# Editing a nanobody against ribosomal protein bL17

Target, large ribosomal subunit protein bL17 from unclassified Elusimicrobiota: MKNVKNRKIGRETQHRFSTLRSLSTALIENESIKTTLPKAKELVKYASKIITKAKKGGLANRRLVLRDIKSSLAISKLFGPLSERFKDRPGGYTRIYKLGRRVSDGSEMAIVKLVE

Starting nanobody (VHH): QVQLVESGGGPVEAGGSLRLSCAASGRTSSIIIMAWFRQAPGKEREFLSVLRWNDGSTSIADSVKGRFTMSRDPAKITVYLQMNGLKPEDTAVYYCAALSVDIDLDDVSADDFDDWGQGTQVTVSS

Here is the predicted structure of the unmutated complex.
Amino acid sequence: MKNVKNRKIGRETQHRFSTLRSLSTALIENESIKTTLPKAKELVKYASKIITKAKKGGLANRRLVLRDIKSSLAISKLFGPLSERFKDRPGGYTRIYKLGRRVSDGSEMAIVKLVE
Amino acid sequence: QVQLVESGGGPVEAGGSLRLSCAASGRTSSIIIMAWFRQAPGKEREFLSVLRWNDGSTSIADSVKGRFTMSRDPAKITVYLQMNGLKPEDTAVYYCAALSVDIDLDDVSADDFDDWGQGTQVTVSS
Repeated sequence: MKNVKNRKIGRETQHRFSTLRSLSTALIENESIKTTLPKAKELVKYASKIITKAKKGGLANRRLVLRDIKSSLAISKLFGPLSERFKDRPGGYTRIYKLGRRVSDGSEMAIVKLVE
Repeated sequence: QVQLVESGGGPVEAGGSLRLSCAASGRTSSIIIMAWFRQAPGKEREFLSVLRWNDGSTSIADSVKGRFTMSRDPAKITVYLQMNGLKPEDTAVYYCAALSVDIDLDDVSADDFDDWGQGTQVTVSS
């Protein structure tokens, strides 16, 4: 009998990272994204690590970022204008704006924006 | 991960002043926002003031505007709440809180915060 707990945990973890990678890509490309508040809180922490790696530059950091961000537009922004914009900022690249609950399912919604 | 220690509470007469301190330790580089709340017996925690760490900007609740002021000392990783014109209605446990994500300072609730101090009692006698 297979261990249902191990399968469930692994599947949920992969789905969460796939979702976070998608949201991060969209956030970097558009500098604003709407999602649920719980996802927004996860996203800002995940995206912060990616932006910090991009600021360090170099081949090693580019390879690390490419594990999570595949969009050529997002990569270009991360290692170019975003790295320059955030060069003197030790963190805090994003801000969450709460929007209240969505009518369809009552989920608490938010917008995440890159700061300037 | 971030430890917060409040101090400076105690008894004070009505009309008096107190300055509360909250010293942060641990992973202090993760701190983006710090705030003061209070809780009177039988009531929910009440928002008082919030400060964004990197630029020092603040927002303060209307109920204490003009009497309470929040400030910081970046060198000591400490925030302060200066409380003037204290009233018996200000009697409560005062809490410091920290948050590792940035939010709009005009839309702050207790549920937003990750780390909390143990609280310090302020008792205002008439």

Residues are numbered sequentially along each chain, without an antibody numbering scheme. The site on the target was rich in positive charge and comprised a strand from T94 to K98, a loop from R89 to G92, and the helical residues L37, K41, V44 and K45.

The starting nanobody engaged it mainly through CDR3. Binder V101 rested against target V44, K45 and I96, while binder D102 and D104 formed backbone hydrogen bonds with target I96. Salt bridges joined binder D102 to target R95, and binder D107 and D112 to target K98. In CDR2, R52 lay close to the target's like-charged R95.

Each variant was made from the best design so far, the incumbent, and compared with it. All structures and outcomes here are computational predictions, untested by experiment.

## S100V and D112L

Combining S100V and D112L in CDR3 made the modelled interaction far weaker. Binder S100 had only grazed target K45, but D112 had formed a salt bridge with target K98, and the variant could not be placed reliably. Losing an acid beside a basic surface is a plausible cause, though neither edit was tried alone.

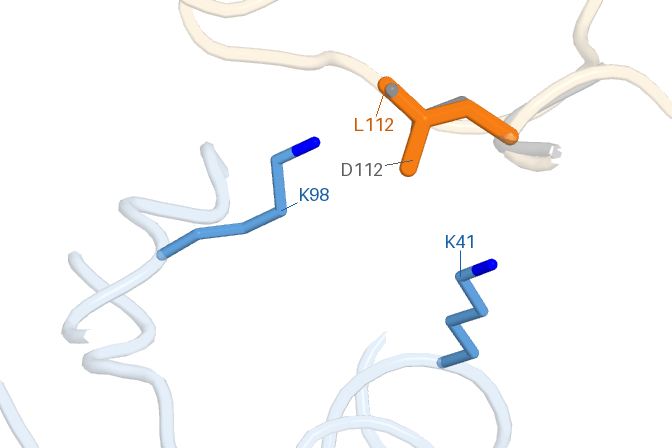
D112L laid onto the earlier pose near target K41 and K98, with the old side chain in gray, the new one in orange and target residues in blue. Only one of the repeated predictions is pictured each time, with dashes for its possible hydrogen bonds; only those that persist from model to model count as bonds in the text.

## I103V

Predicted affinity fell sharply with I103V in CDR3. The isoleucine had made only glancing contact with target R95 and I96, yet shortening it left no dependable pose. Those light contacts do not explain so large an effect.

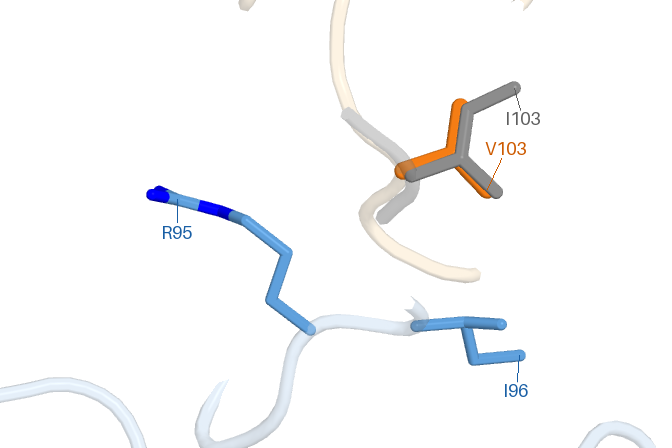
I103V beside target R95 and I96.

## V101W

With V101W, the modelled interface deteriorated severely. This CDR3 valine had nestled against target V44, K45 and I96, where helix meets strand. The variant had no clear binding position, suggesting that tryptophan was too bulky for the space.

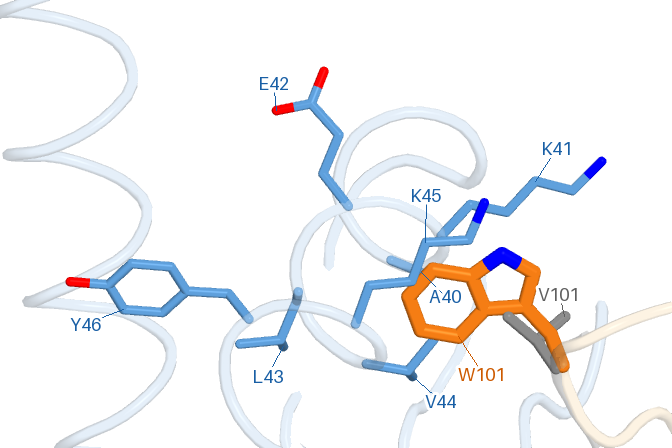
V101W laid onto the earlier pose, with target residues A40 to Y46.

## I32A, L99D, S100G and I103D

Together, I32A in CDR1 and L99D, S100G and I103D in CDR3 gave much lower predicted affinity. Binder I32 had brushed target G92, S100 and I103 had made their light contacts, and binder L99 had no steady partner. No trustworthy pose emerged. Removing hydrophobic side chains and adding a flexible glycine may have unsettled the binding loops.

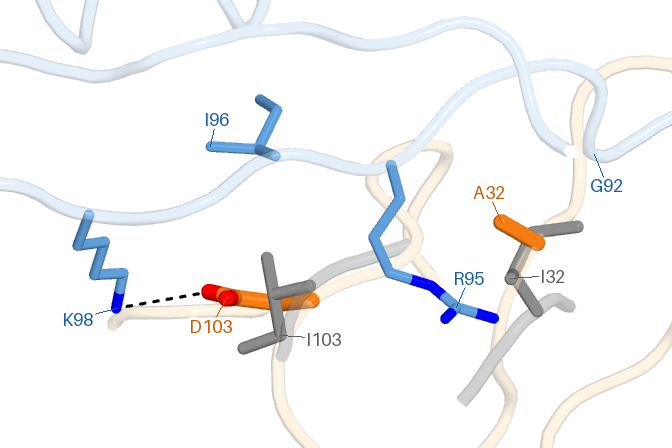
I103D and I32A with target G92, R95, I96 and K98.

## I103Y

I103Y strengthened the modelled interaction, and this variant replaced the starting design as the incumbent. Where isoleucine had skimmed target R95 and I96, tyrosine packed against target I96 and K98. An aromatic ring offers a broad face to both a branched side chain and the hydrocarbon stem of a lysine, which probably accounts for the gain.

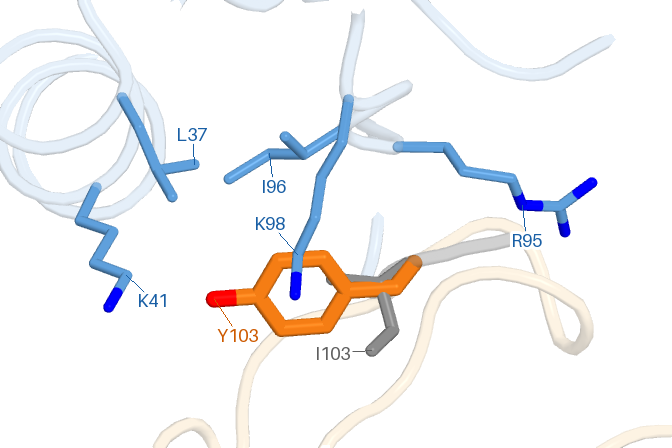
I103Y among target L37, K41, R95, I96 and K98.

## D102Y

D102Y in CDR3 left the modelled interaction far weaker. The aspartate had lain against target R95, paired with its charge and made a backbone hydrogen bond to target I96. Tyrosine is larger and cannot form that salt bridge, and either difference might explain why the variant's placement became uncertain.

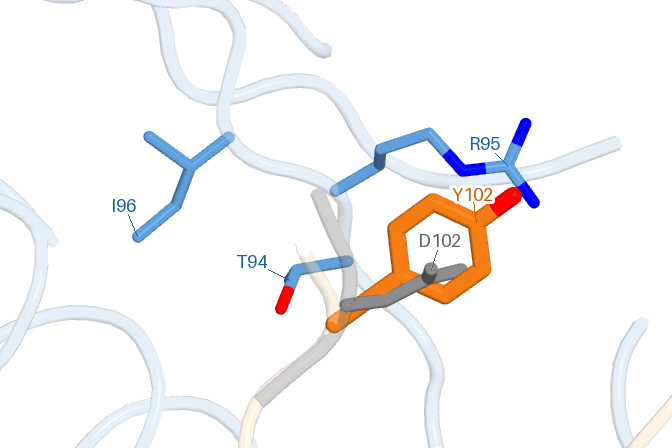
D102Y laid onto the earlier pose beside target T94, R95 and I96.

## D104N and D114E

The modelled interface improved with the CDR3 edits D104N and D114E, and both were carried forward. Binder N104 kept the backbone bond to target I96 and the packing against Y97, while binder position 114 had no steady contact before or after. Elsewhere, binder D107 gained a hydrogen bond to the backbone of target K98, and binder D112 lost a salt bridge that the incumbent had made with target K41. The loop may have settled better along the strand, but neither edit can take the credit alone.

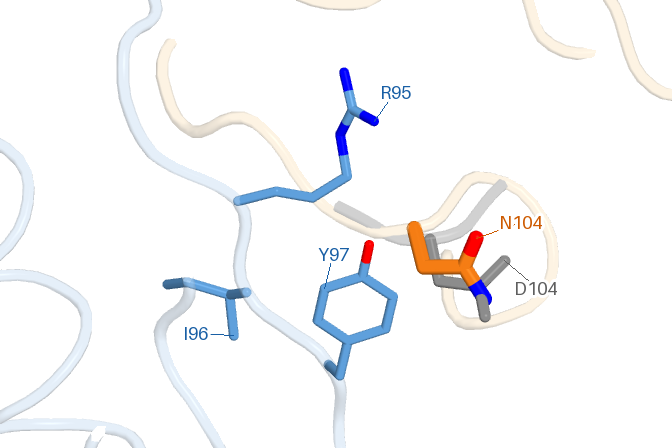
D104N with target R95, I96 and Y97.

## Y103L

Predicted affinity was lower with Y103L. Leucine still met target I96 but no longer packed against K98, and binder D107 lost its hydrogen bond to that lysine's backbone. New contacts with target K45, from binder V101 and E114, did not make up the difference. The ring's reach toward K98 seems to have mattered.

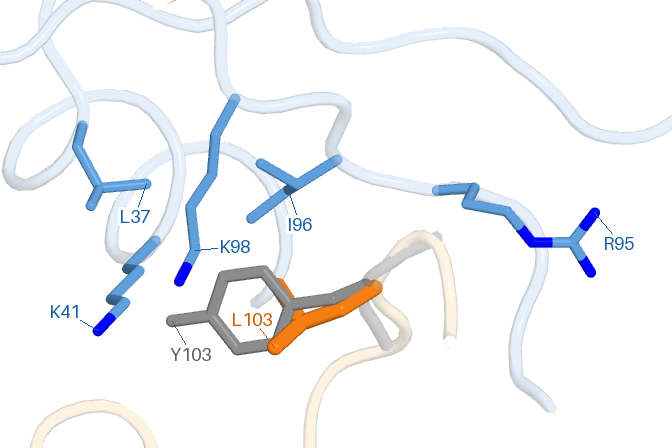
Y103L among target L37, K41, R95, I96 and K98.

## N54S

N54S in CDR2 left predicted affinity essentially unchanged, and the incumbent stayed. Asparagine had only just reached target G91, and serine made no lasting contact, so there was apparently little to lose.

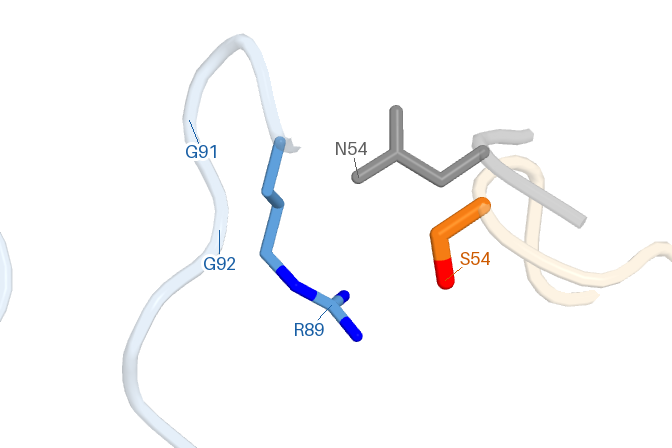
N54S near target R89, G91 and G92.

## Y103I and D107F

Pairing Y103I with D107F in CDR3 weakened the modelled interaction. Binder I103 packed against target I96 but not K98. Binder F107 spread across target K98, L99 and G100, keeping its own backbone hydrogen bond to K98 but losing the aspartate's bond to that residue's backbone. Binder N104 picked up a bond to the same backbone, and binder E114 paired with target K45. The added contacts were not enough. Losing the tyrosine may explain this, as with Y103L, so the effect of F107 itself remains unknown.

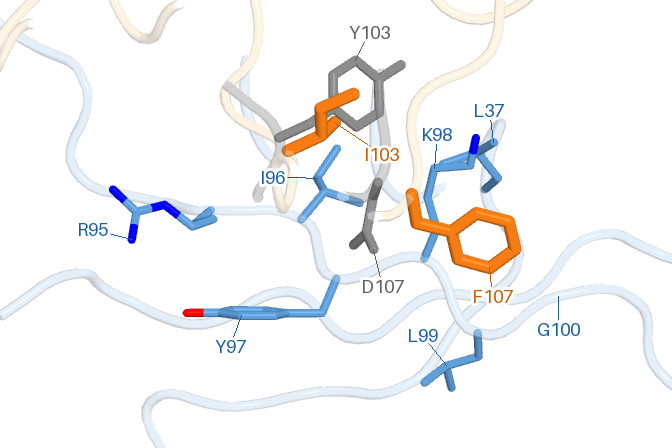
D107F and Y103I with target L37 and residues R95 to G100.

## D102F and D107S

The modelled interface deteriorated badly under D102F and D107S. These edits removed the acid paired with target R95 and the acid hydrogen-bonded to target K98, and no convincing pose remained. The result echoed D102Y, although D107S may have contributed.

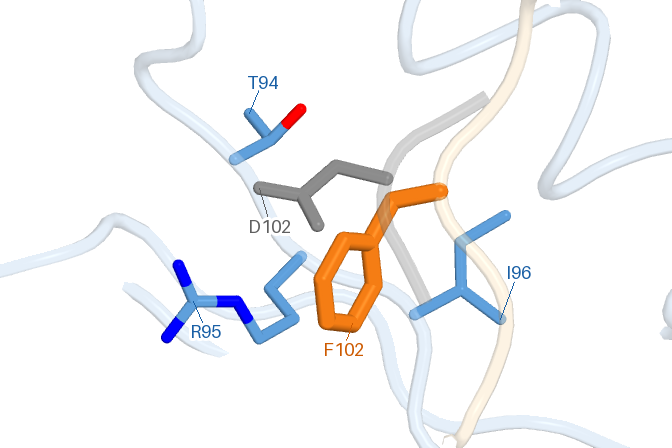
D102F laid onto the earlier pose beside target T94, R95 and I96.

## D102Q

D102Q lowered predicted affinity steeply. Glutamine is polar and smaller than the aromatic replacements, yet it too left the binding position unresolved. All three replacements were neutral and longer than aspartate, so the salt bridge with target R95, a compact fit against the strand, or both appear important.

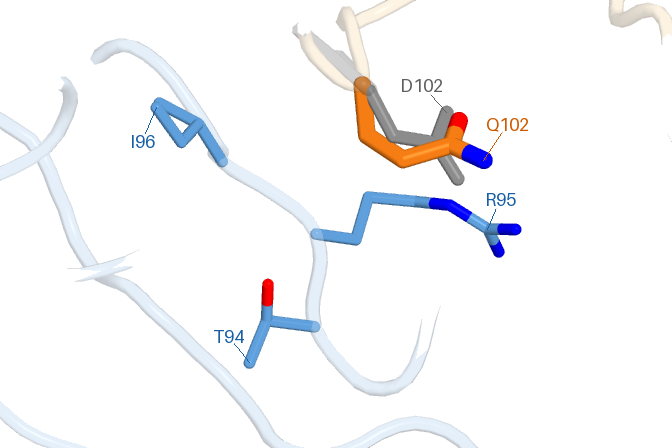
D102Q laid onto the earlier pose beside target T94, R95 and I96.

## D112E

The modelled interaction held about steady with D112E, which was not adopted. Glutamate kept the salt bridge with target K98 and added one with target K41. Ion pairs with flexible lysines often bring little net benefit, which may be why the longer acid made no clear difference.

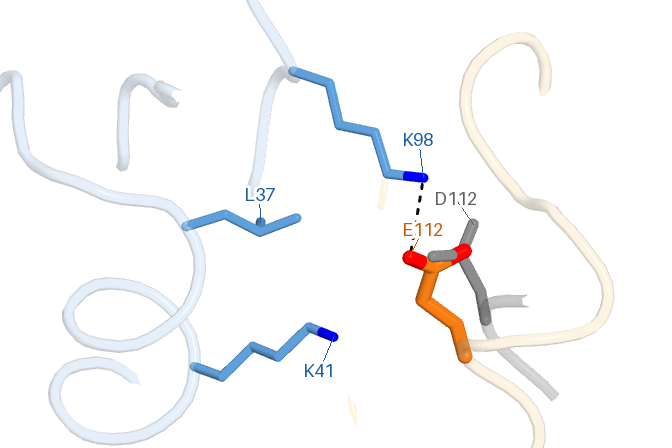
D112E with target L37, K41 and K98.

## N104Q and S109W

N104Q and S109W in CDR3 produced a far weaker modelled interaction. Binder Q104 still lay against target Y97 but lost the backbone bond to I96, while binder W109 packed against target K98, which serine had only grazed. Binder R52 also lost its packing against target R95, and binder D107 its bond to the K98 backbone. Either larger side chain could have pulled the loop out of line with the strand.

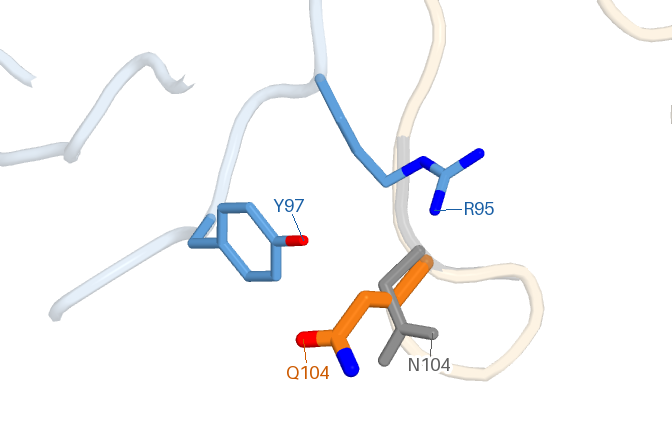
N104Q beside target R95 and Y97, with the old binder laid onto the new pose.

## I32L

Predicted affinity rose with I32L in CDR1, making this variant the incumbent. Isoleucine had no steady target contact in the preceding incumbent, whereas leucine settled against target G92. Leucine branches farther from the backbone, which may help it reach the surface that a glycine leaves open.

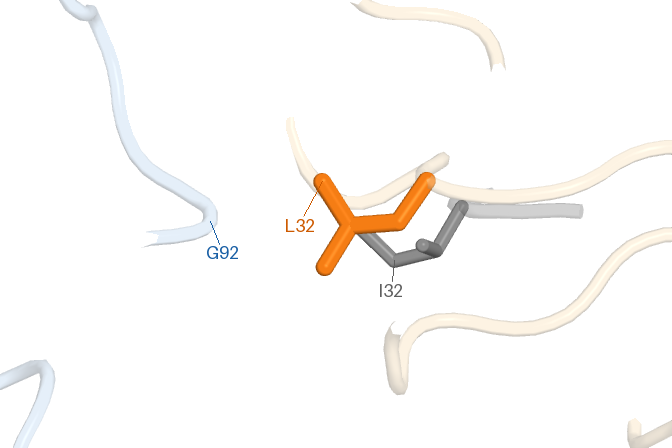
I32L beside target G92.

## L32V

L32V made the modelled interaction weaker, so leucine stayed. The shorter valine lost the contact with target G92. Like isoleucine, it branches close to the backbone, supporting the idea that shape and reach mattered more here than hydrophobicity alone.

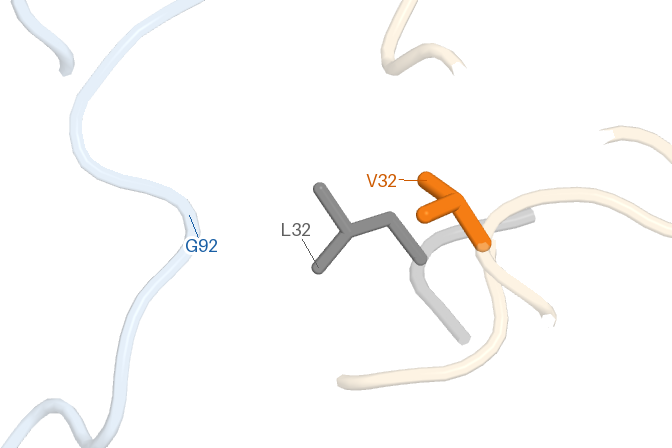
L32V beside target G92.

## N54L, S57R, S100D and S109T

With N54L and S57R in CDR2 and S100D and S109T in CDR3, the modelled interface improved, and all four edits were kept. Binder N54 had skimmed target R89, G91 and G92, whereas L54 packed against target R89 and P90. Binder D100 turned a faint contact with target K45 into a salt bridge. Binder position 57 still had no steady partner, and T109 still only brushed target K98. The new packing and charge pairing are the likeliest contributors, though no variant isolated them.

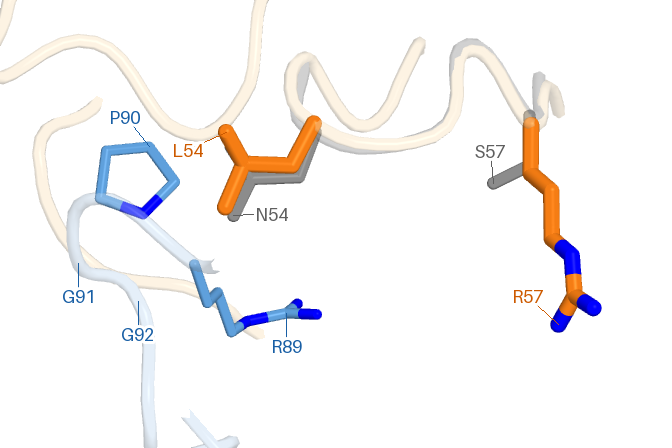
N54L and S57R with target R89, P90, G91 and G92.

## The final design

The best design carried I32L, N54L, S57R, S100D, I103Y, D104N, S109T and D114E. Its predicted affinity was far higher than that of the starting nanobody, and its interface was modelled with confidence.

Final sequence: QVQLVESGGGPVEAGGSLRLSCAASGRTSSILIMAWFRQAPGKEREFLSVLRWLDGRTSIADSVKGRFTMSRDPAKITVYLQMNGLKPEDTAVYYCAALDVDYNLDDVTADDFEDWGQGTQVTVSS

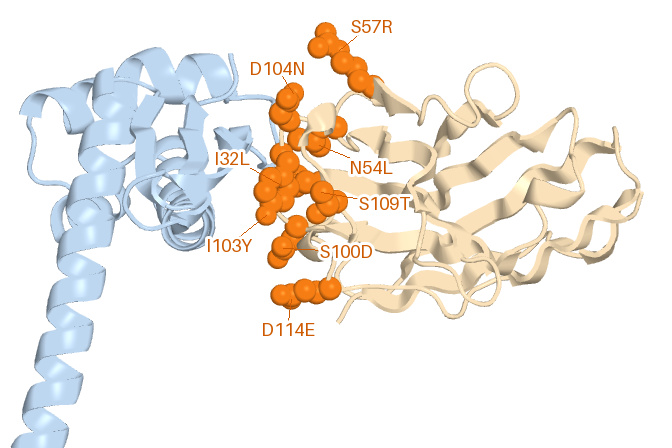
The whole final complex, with the target in pale blue, the binder in pale orange and side chains that differ from the start as orange spheres.

## What this target wants from a binder

The predictions favor a CDR3 that lies along the target's strand, with binder positions 102 and 104 making backbone hydrogen bonds to target I96. Around that pairing they favor acids facing basic residues. The clearest case is binder D102 against target R95, joined by binder D107 and either aspartate or glutamate at 112 against target K98, and possibly binder D100 against target K45.

For packing, the models prefer a compact valine at binder position 101 and a tyrosine at 103 that spans target I96 and K98. On the target's loop, they favor leucine at binder position 32 against G92, and perhaps another at 54 against R89 and P90.

They argue against neutral, larger replacements for binder D102, tryptophan at 101, aliphatic side chains at 103 and valine at 32. Extra bulk also looks unfavorable when its new contacts come at the cost of hydrogen bonds to the target's strand.